Fitting a nanobody to the E3 ubiquitin-protein ligase RBBP6

This site on RBBP6 poses a mixed chemical problem. A helix displays greasy side chains, a nearby loop carries negative charge, and a short strand offers backbone hydrogen bonds. A binder must cover the greasy surface without leaving polar groups stranded. All structures and binding changes here are computed predictions, and none has been checked by measurement.

Target sequence: GPLGSEDDPIPDELLCLICKDIMTDAVVIPCCGNSYCDECIRTALLESDEHTCPTCHQNDVSPDALIANKFLRQAVNNFKNETGYTKRLRKQ

Starting nanobody: QVQLVESGGGSVQPGGSLRLSCVVSGYTSSVFGVGWFRQVPGKGLEWVSGIYLSDGSTYYADSVKGRFTISQDNAKNTVYLQMNSLKPEDTAMYYCAAFGRYYSSGPQRTYWGKGTQVTVSS

Residues are numbered sequentially along each chain, with no antibody scheme. Initially, the binder's Phe32, Trp47, Tyr52, Tyr59 and Phe99 surround target Phe71, while its CDR3 loop reaches target Glu13 and the stretch from Cys32 to Ser35. Every mutation is in the binder, and each step is compared with the reference, the best design so far.

Problem 1. Does Ile51Val/Tyr52Ser make the binder stick better to the target?

Solution. No, predicted binding is worse. In CDR2, Tyr52 rests against target Phe71, which Ile51 only grazes. The variant has no reliable docked structure. Losing the aromatic ring is a plausible cause, though the two mutations are not separated.

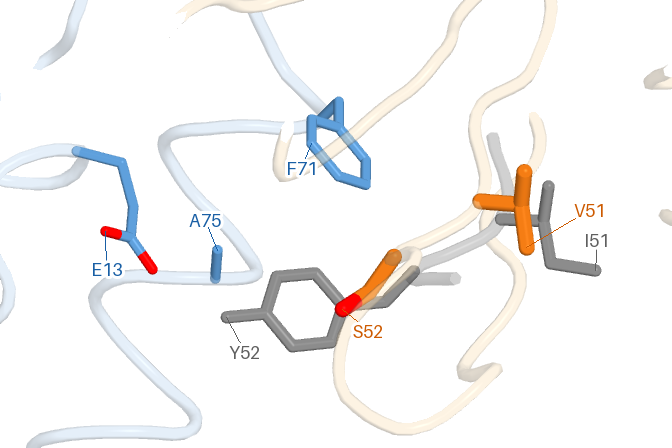
Ile51Val/Tyr52Ser near target Glu13, Phe71 and Ala75, with old side chains gray, new ones orange and target residues blue. Throughout, dashed lines are the polar contacts of just the one model drawn; the text counts only contacts that most of the models share.

Problem 2. How would binding shift if the binder took on Tyr52Asn?

Solution. It would likely weaken. The model cannot place this variant with confidence. With only one mutation involved, we can infer that a short polar amide is a poor substitute for the ring against target Phe71.

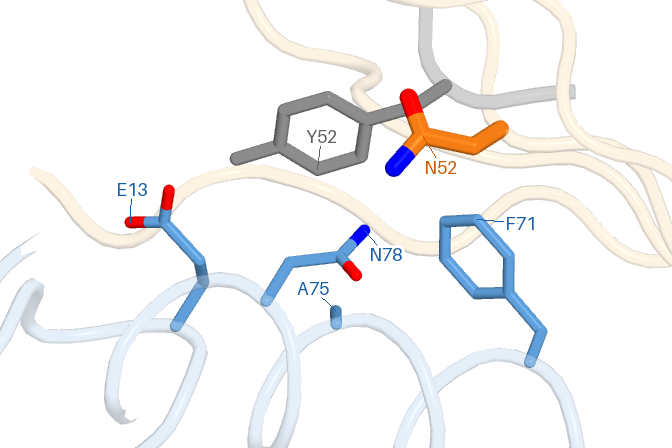
Tyr52Asn near target Glu13, Phe71, Ala75 and Asn78.

Problem 3. Does Phe32Val/Tyr52Arg retain less affinity than the reference, or more?

Solution. It is predicted to retain far less. Phe32, in CDR1, lies against target Glu13, Phe71 and Leu72. No dependable complex emerges, perhaps because two rings around Phe71 give way at once to a small side chain and a charged one.

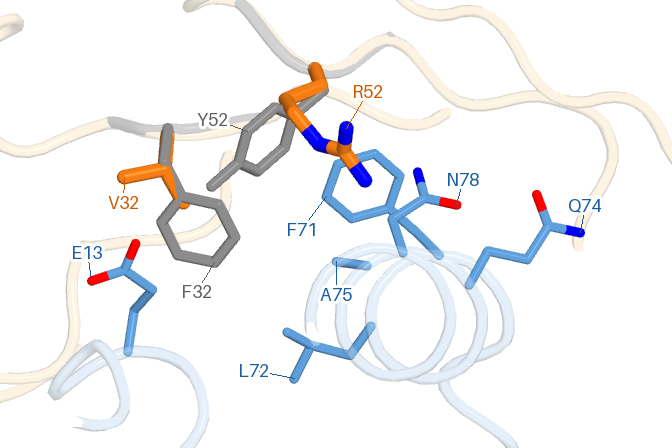
Phe32Val/Tyr52Arg overlaid on the reference pose, near target Glu13, Phe71 and Leu72.

Problem 4. Imagine a binder differing from the reference only by Gly50Asp. How would its affinity compare?

Solution. Its computed affinity is much lower. Gly50, in CDR2, just brushes target Phe71, and the variant finds no convincing placement. Glycine probably leaves room for the target's ring, whereas aspartate adds bulk and a charge that is costly to bury.

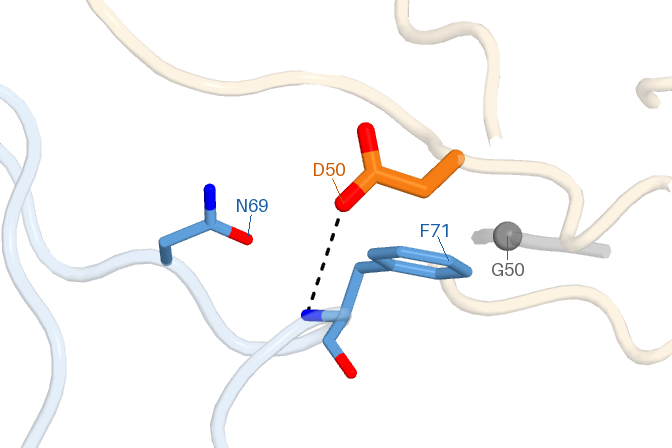
Gly50Asp near target Asn69 and Phe71.

Problem 5. Characterise the effect of Phe32Leu/Phe99Leu on binding.

Solution. Strongly unfavourable, by prediction. Phe99, in CDR3, contacts target Asn69 and Phe71, and Phe32 also meets Phe71. With both replaced, the docking is uncertain. Leucine is still greasy, so ring size or flatness seems to matter in at least one position.

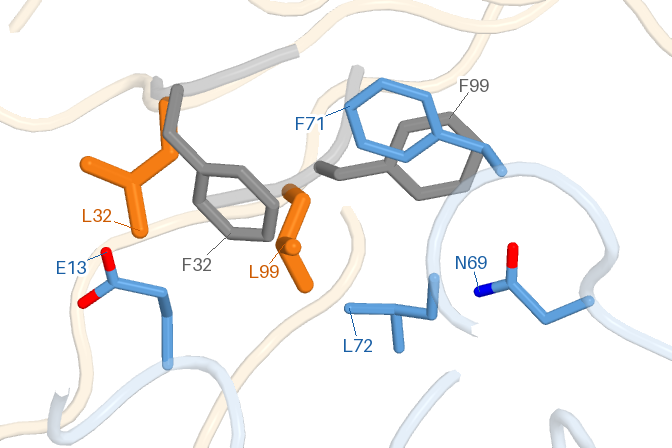
Phe32Leu/Phe99Leu near target Glu13, Asn69, Phe71 and Leu72.

Problem 6. Does Phe32Lys/Arg101Val help the binder hold the target?

Solution. No, modelled binding is far worse. The pair puts a charge where Phe32 covers target Phe71 and Leu72, and removes the CDR3 arginine that forms a salt bridge with target Glu13. Either could explain the lack of a trustworthy structure.

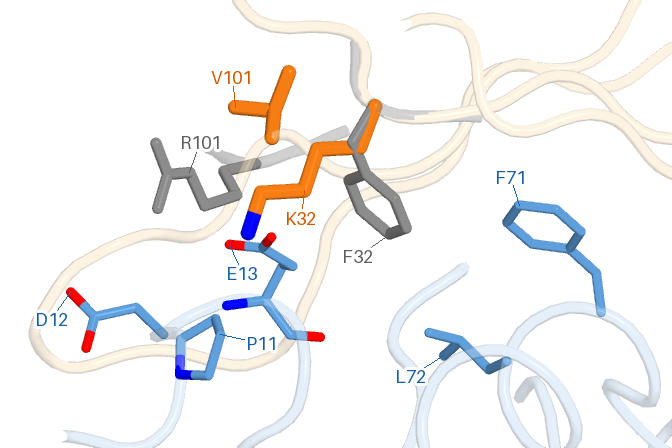
Phe32Lys/Arg101Val overlaid on the reference pose, near target Asp12, Glu13, Phe71 and Leu72.

Problem 7. How would binding respond to Gly33Arg/Phe99Tyr?

Solution. It would probably change little, but the modelled binder docks differently. Its Gly33, in CDR1, and Phe99 originally lie by target Phe71. Now Arg33 touches target Thr43 and pairs with Glu47, while Tyr99 meets Thr43 and Leu46 and hydrogen-bonds to Glu47. A tie in another pose says little about the original site, and the starting design remains the reference.

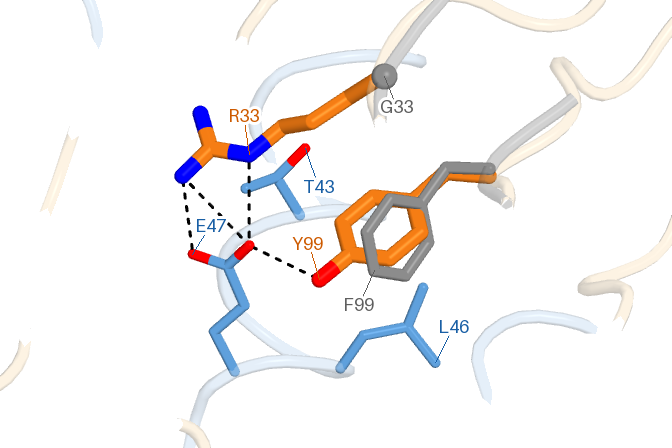
Gly33Arg/Phe99Tyr near target Thr43, Leu46 and Glu47, with the old binder overlaid on the new pose.

Problem 8. Does Gly50Tyr/Ile51His hold less affinity than the reference, or more?

Solution. Far less, according to the prediction. Both original residues only skim target Phe71, and the variant cannot be placed reliably. As with aspartate, crowding at position 50 is a reasonable guess, although His51 may contribute.

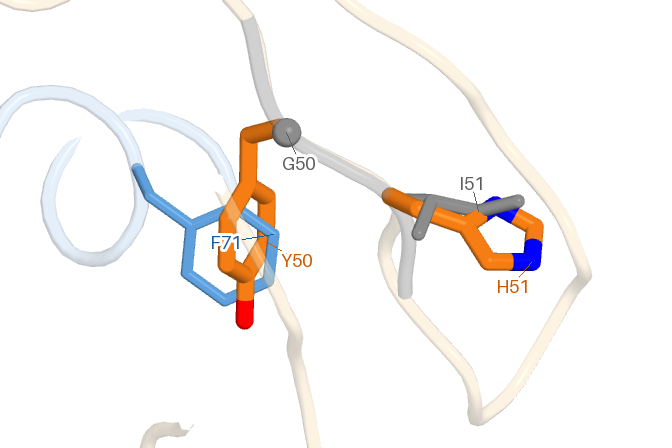
Gly50Tyr/Ile51His overlaid on the reference pose, near target Phe71.

Problem 9. Suppose the only change is Tyr59Trp. How would affinity compare?

Solution. Predicted affinity is much higher. Tyr59, in CDR2, contacts target Phe71 and Gln74. Tryptophan keeps both and reaches Ala75 and Asn78, so its broader ring appears to cover more of the helix. The binder's Gln108 also gains a backbone hydrogen bond to target Asn34. This variant becomes the reference.

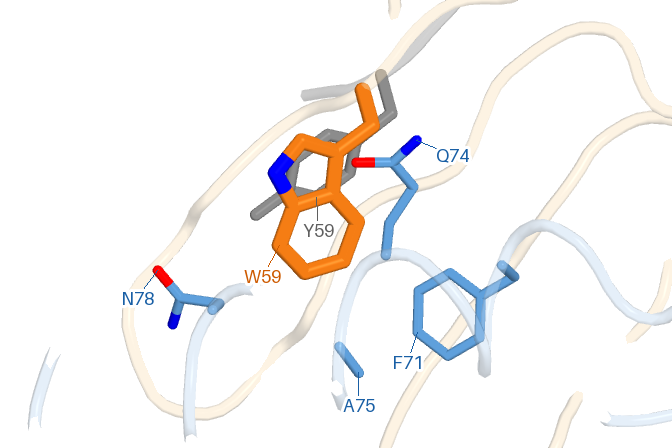
Tyr59Trp near target Phe71, Gln74, Ala75 and Asn78.

Problem 10. Characterise the effect of Gly106Arg/Gln108Ile on binding.

Solution. Unfavourable: computed binding suffers. In CDR3, Gln108 hydrogen-bonds to target Glu13 and Asn34. Ile108 instead lies against Glu13, Leu14 and Leu72 and pairs backbones with Ser35. Arg106 grazes target Leu17 and Thr55, where glycine had no steady contact. The binder's Pro107 gains target Tyr36, but Arg101 loses its salt bridge and Thr110 its packing against target Gly33. These mixed changes single out neither mutation, and the pair is set aside.

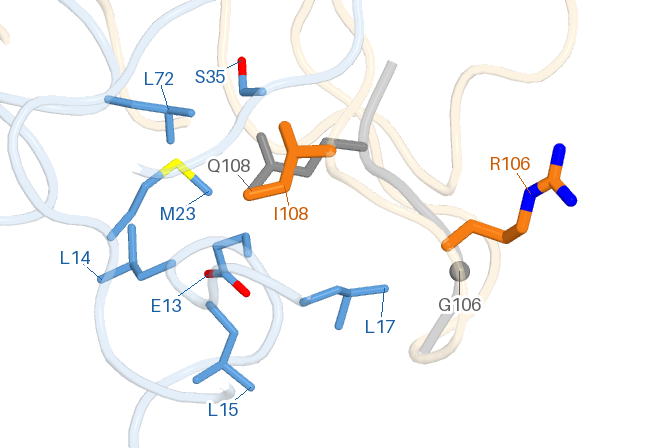
Gly106Arg/Gln108Ile near target Glu13, Leu14, Leu17, Ser35 and Leu72.

Problem 11. Does Tyr52Ile make the binder stick better?

Solution. No, predicted binding is much worse, with no credible complex. In the current reference, Tyr52 both contacts target Phe71 and hydrogen-bonds to Glu13. Isoleucine offers neither ring nor hydroxyl, suggesting that greasiness alone is insufficient.

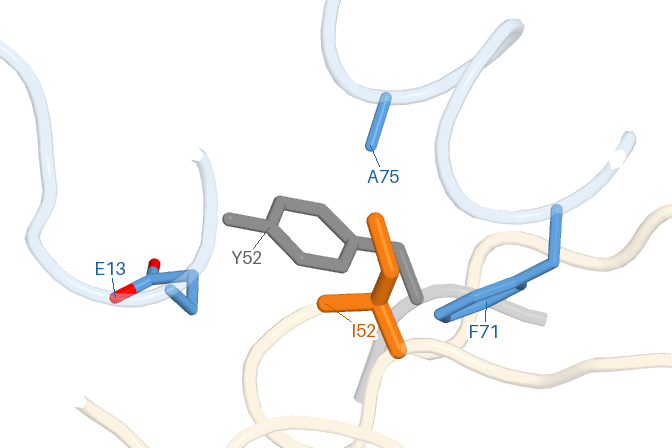
Tyr52Ile near target Glu13, Phe71 and Ala75.

Problem 12. How would binding shift with Tyr103Phe/Gly106Tyr?

Solution. It would likely weaken greatly. Neither CDR3 position has a steady target contact in the reference, yet the variant's placement is uncertain. The contacts do not explain this result.

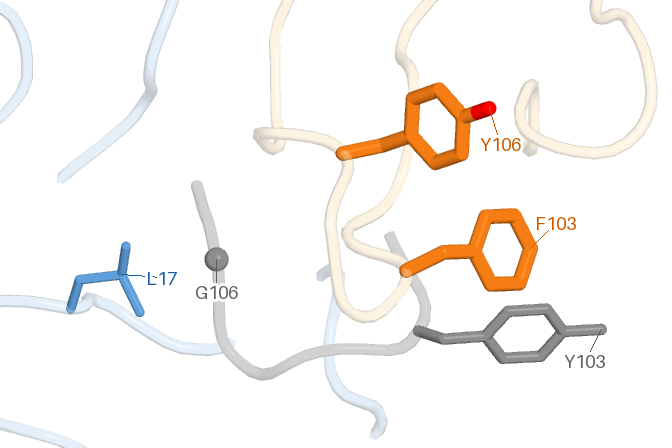
Tyr103Phe/Gly106Tyr overlaid on the reference pose, near target Leu17.

Problem 13. Does Arg109Tyr retain less affinity than the reference, or more?

Solution. It is expected to retain far less. Arg109, in CDR3, hydrogen-bonds to the backbone of target Cys32, and the variant yields no dependable structure. A rigid ring may be unable to reproduce arginine's flexible, polar reach.

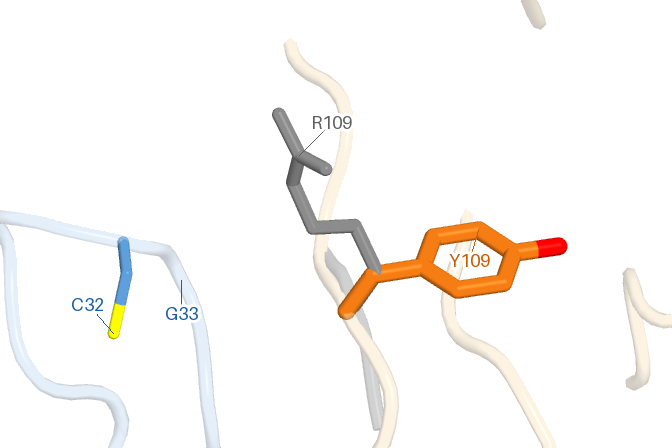
Arg109Tyr overlaid on the reference pose, near target Cys32 and Gly33.

Problem 14. Imagine a version differing only by Tyr102Ala/Gln108Ile. How would its affinity compare?

Solution. Modelled affinity is higher. Ile108 trades glutamine's hydrogen bonds for a backbone pairing with target Ser35, and packs against Glu13 and Met23. The binder's Arg109 gains a hydrogen bond to target Asn34. Meanwhile Arg101 loses its salt bridge, Leu45 leaves target Ile67, and Thr110 gives up a bond to target Gly33.

Position 102, also in CDR3, has no steady contact before or after. Since Ile108 also appears in step 10, its value may depend on its neighbours, or Ala102 may help indirectly. Both mutations join the reference.

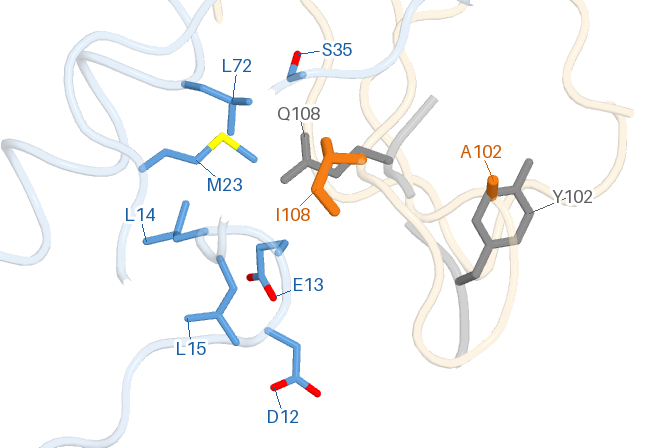
Tyr102Ala/Gln108Ile near target Asp12, Glu13, Met23 and Ser35.

Problem 15. Characterise the effect of Phe32Trp on binding.

Solution. Strongly unfavourable in the model. Tryptophan touches the same target residues, Glu13, Phe71 and Leu72, but the binder's Tyr52 loses Phe71 and Arg109 loses Asn34. Gains elsewhere, including a salt bridge from Arg101 to target Asp12, do not compensate. The larger ring probably disturbs an already snug cluster.

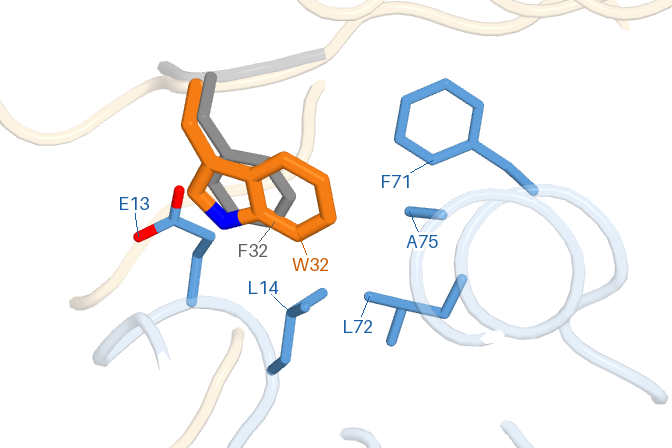
Phe32Trp near target Glu13, Phe71 and Leu72.

Problem 16. Does Tyr52Phe/Ser105Ile improve the binder's grip?

Solution. No, predicted binding is far worse. Phe52 keeps target Phe71 and Ala75 but loses both the packing and the hydrogen bond with Glu13. In CDR3, Ile105 loses serine's faint contact with target Leu17, though Pro107 gains Tyr36. The missing hydroxyl is a likely culprit, but it is not tested alone.

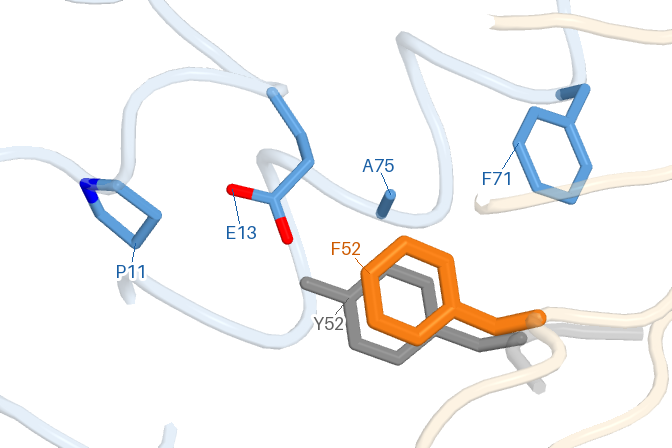
Tyr52Phe near target Pro11, Glu13, Phe71 and Ala75.

Problem 17. How would binding shift if the binder took on Tyr103Ser/Gly106Arg?

Solution. It would probably strengthen. Ser103 newly brushes target Leu17, and Arg106 only grazes it, as glycine does in the reference. Elsewhere, the binder's Arg101 regains its salt bridge with target Glu13, Leu45 returns to Ile67, and Ala102 replaces Arg101 in bonding to the backbone of Asp12. Phe99 loses target Asn69, and Arg109 loses Asn34. The pair seems to act by resettling CDR3, and both mutations are carried forward.

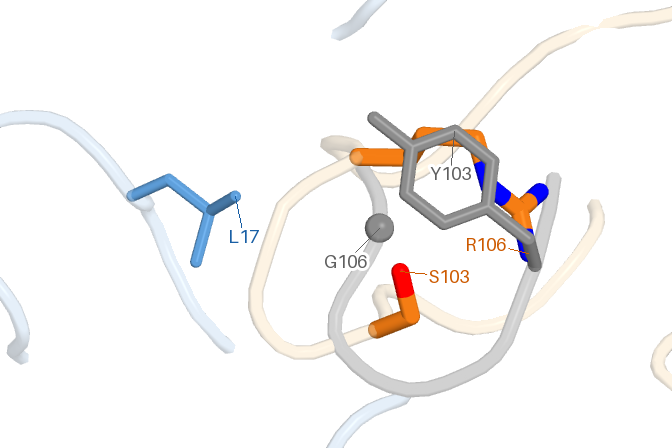
Tyr103Ser/Gly106Arg near target Leu17.

Problem 18. Does Ala102Val hold less affinity than the reference, or more?

Solution. Less, by prediction. Valine loses alanine's backbone hydrogen bond with target Asp12. The binder's Arg101 swaps its Glu13 salt bridge for bonds to the backbones of target Asp12 and Leu15, and Ile108 loses Leu14. A branched side chain may bend the loop differently. Ala102 stays.

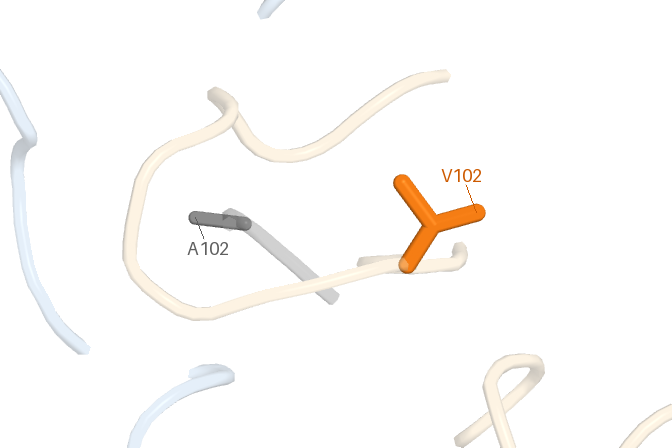
Ala102Val with the old binder overlaid on the new pose and no target residue close enough to draw.

The best design comes from step 17 and carries Tyr59Trp/Tyr102Ala/Tyr103Ser/Gly106Arg/Gln108Ile. It is predicted to bind far better than the start, with a confidently modelled interface.

Final nanobody: QVQLVESGGGSVQPGGSLRLSCVVSGYTSSVFGVGWFRQVPGKGLEWVSGIYLSDGSTWYADSVKGRFTISQDNAKNTVYLQMNSLKPEDTAMYYCAAFGRASSSRPIRTYWGKGTQVTVSS

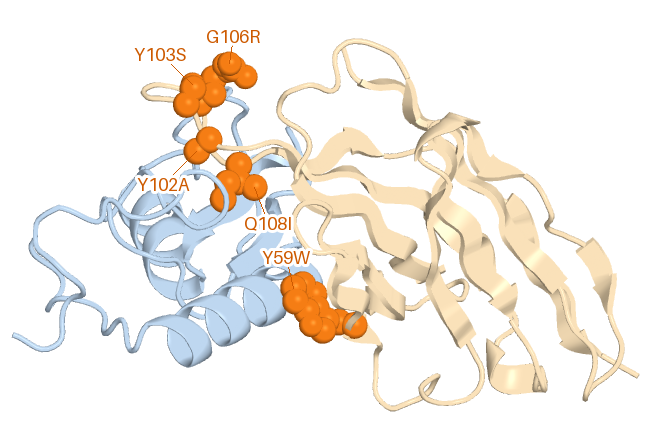
The whole final complex, with the target pale blue, the binder pale orange and side chains that differ from the start as orange spheres.

Above all, the predictions favour an aromatic enclosure for target Phe71, built from the binder's Phe32, Trp47, Tyr52, Trp59 and Phe99. Size depends on position: tryptophan suits 59, where it extends along the helix, while phenylalanine suits 32. Position 52 favours tyrosine, which can meet both Phe71 and Glu13, and position 50 favours glycine.

In CDR3, the models favour Arg101 facing target Asp12 and Glu13, with a small residue at 102 whose backbone reaches Asp12. Pro107 covers target Leu17 and Tyr36. Ile108 lies against Leu14, Met23 and Leu72, and the backbones of Ile108 and Thr110 pair with target Ser35 and Gly33. Ser103, Arg106 and Ile108 are supported only in combination with other mutations.

The predictions argue against removing the rings around target Phe71, enlarging the binder's Phe32, filling position 50, or introducing valine at 102 or tyrosine at 109.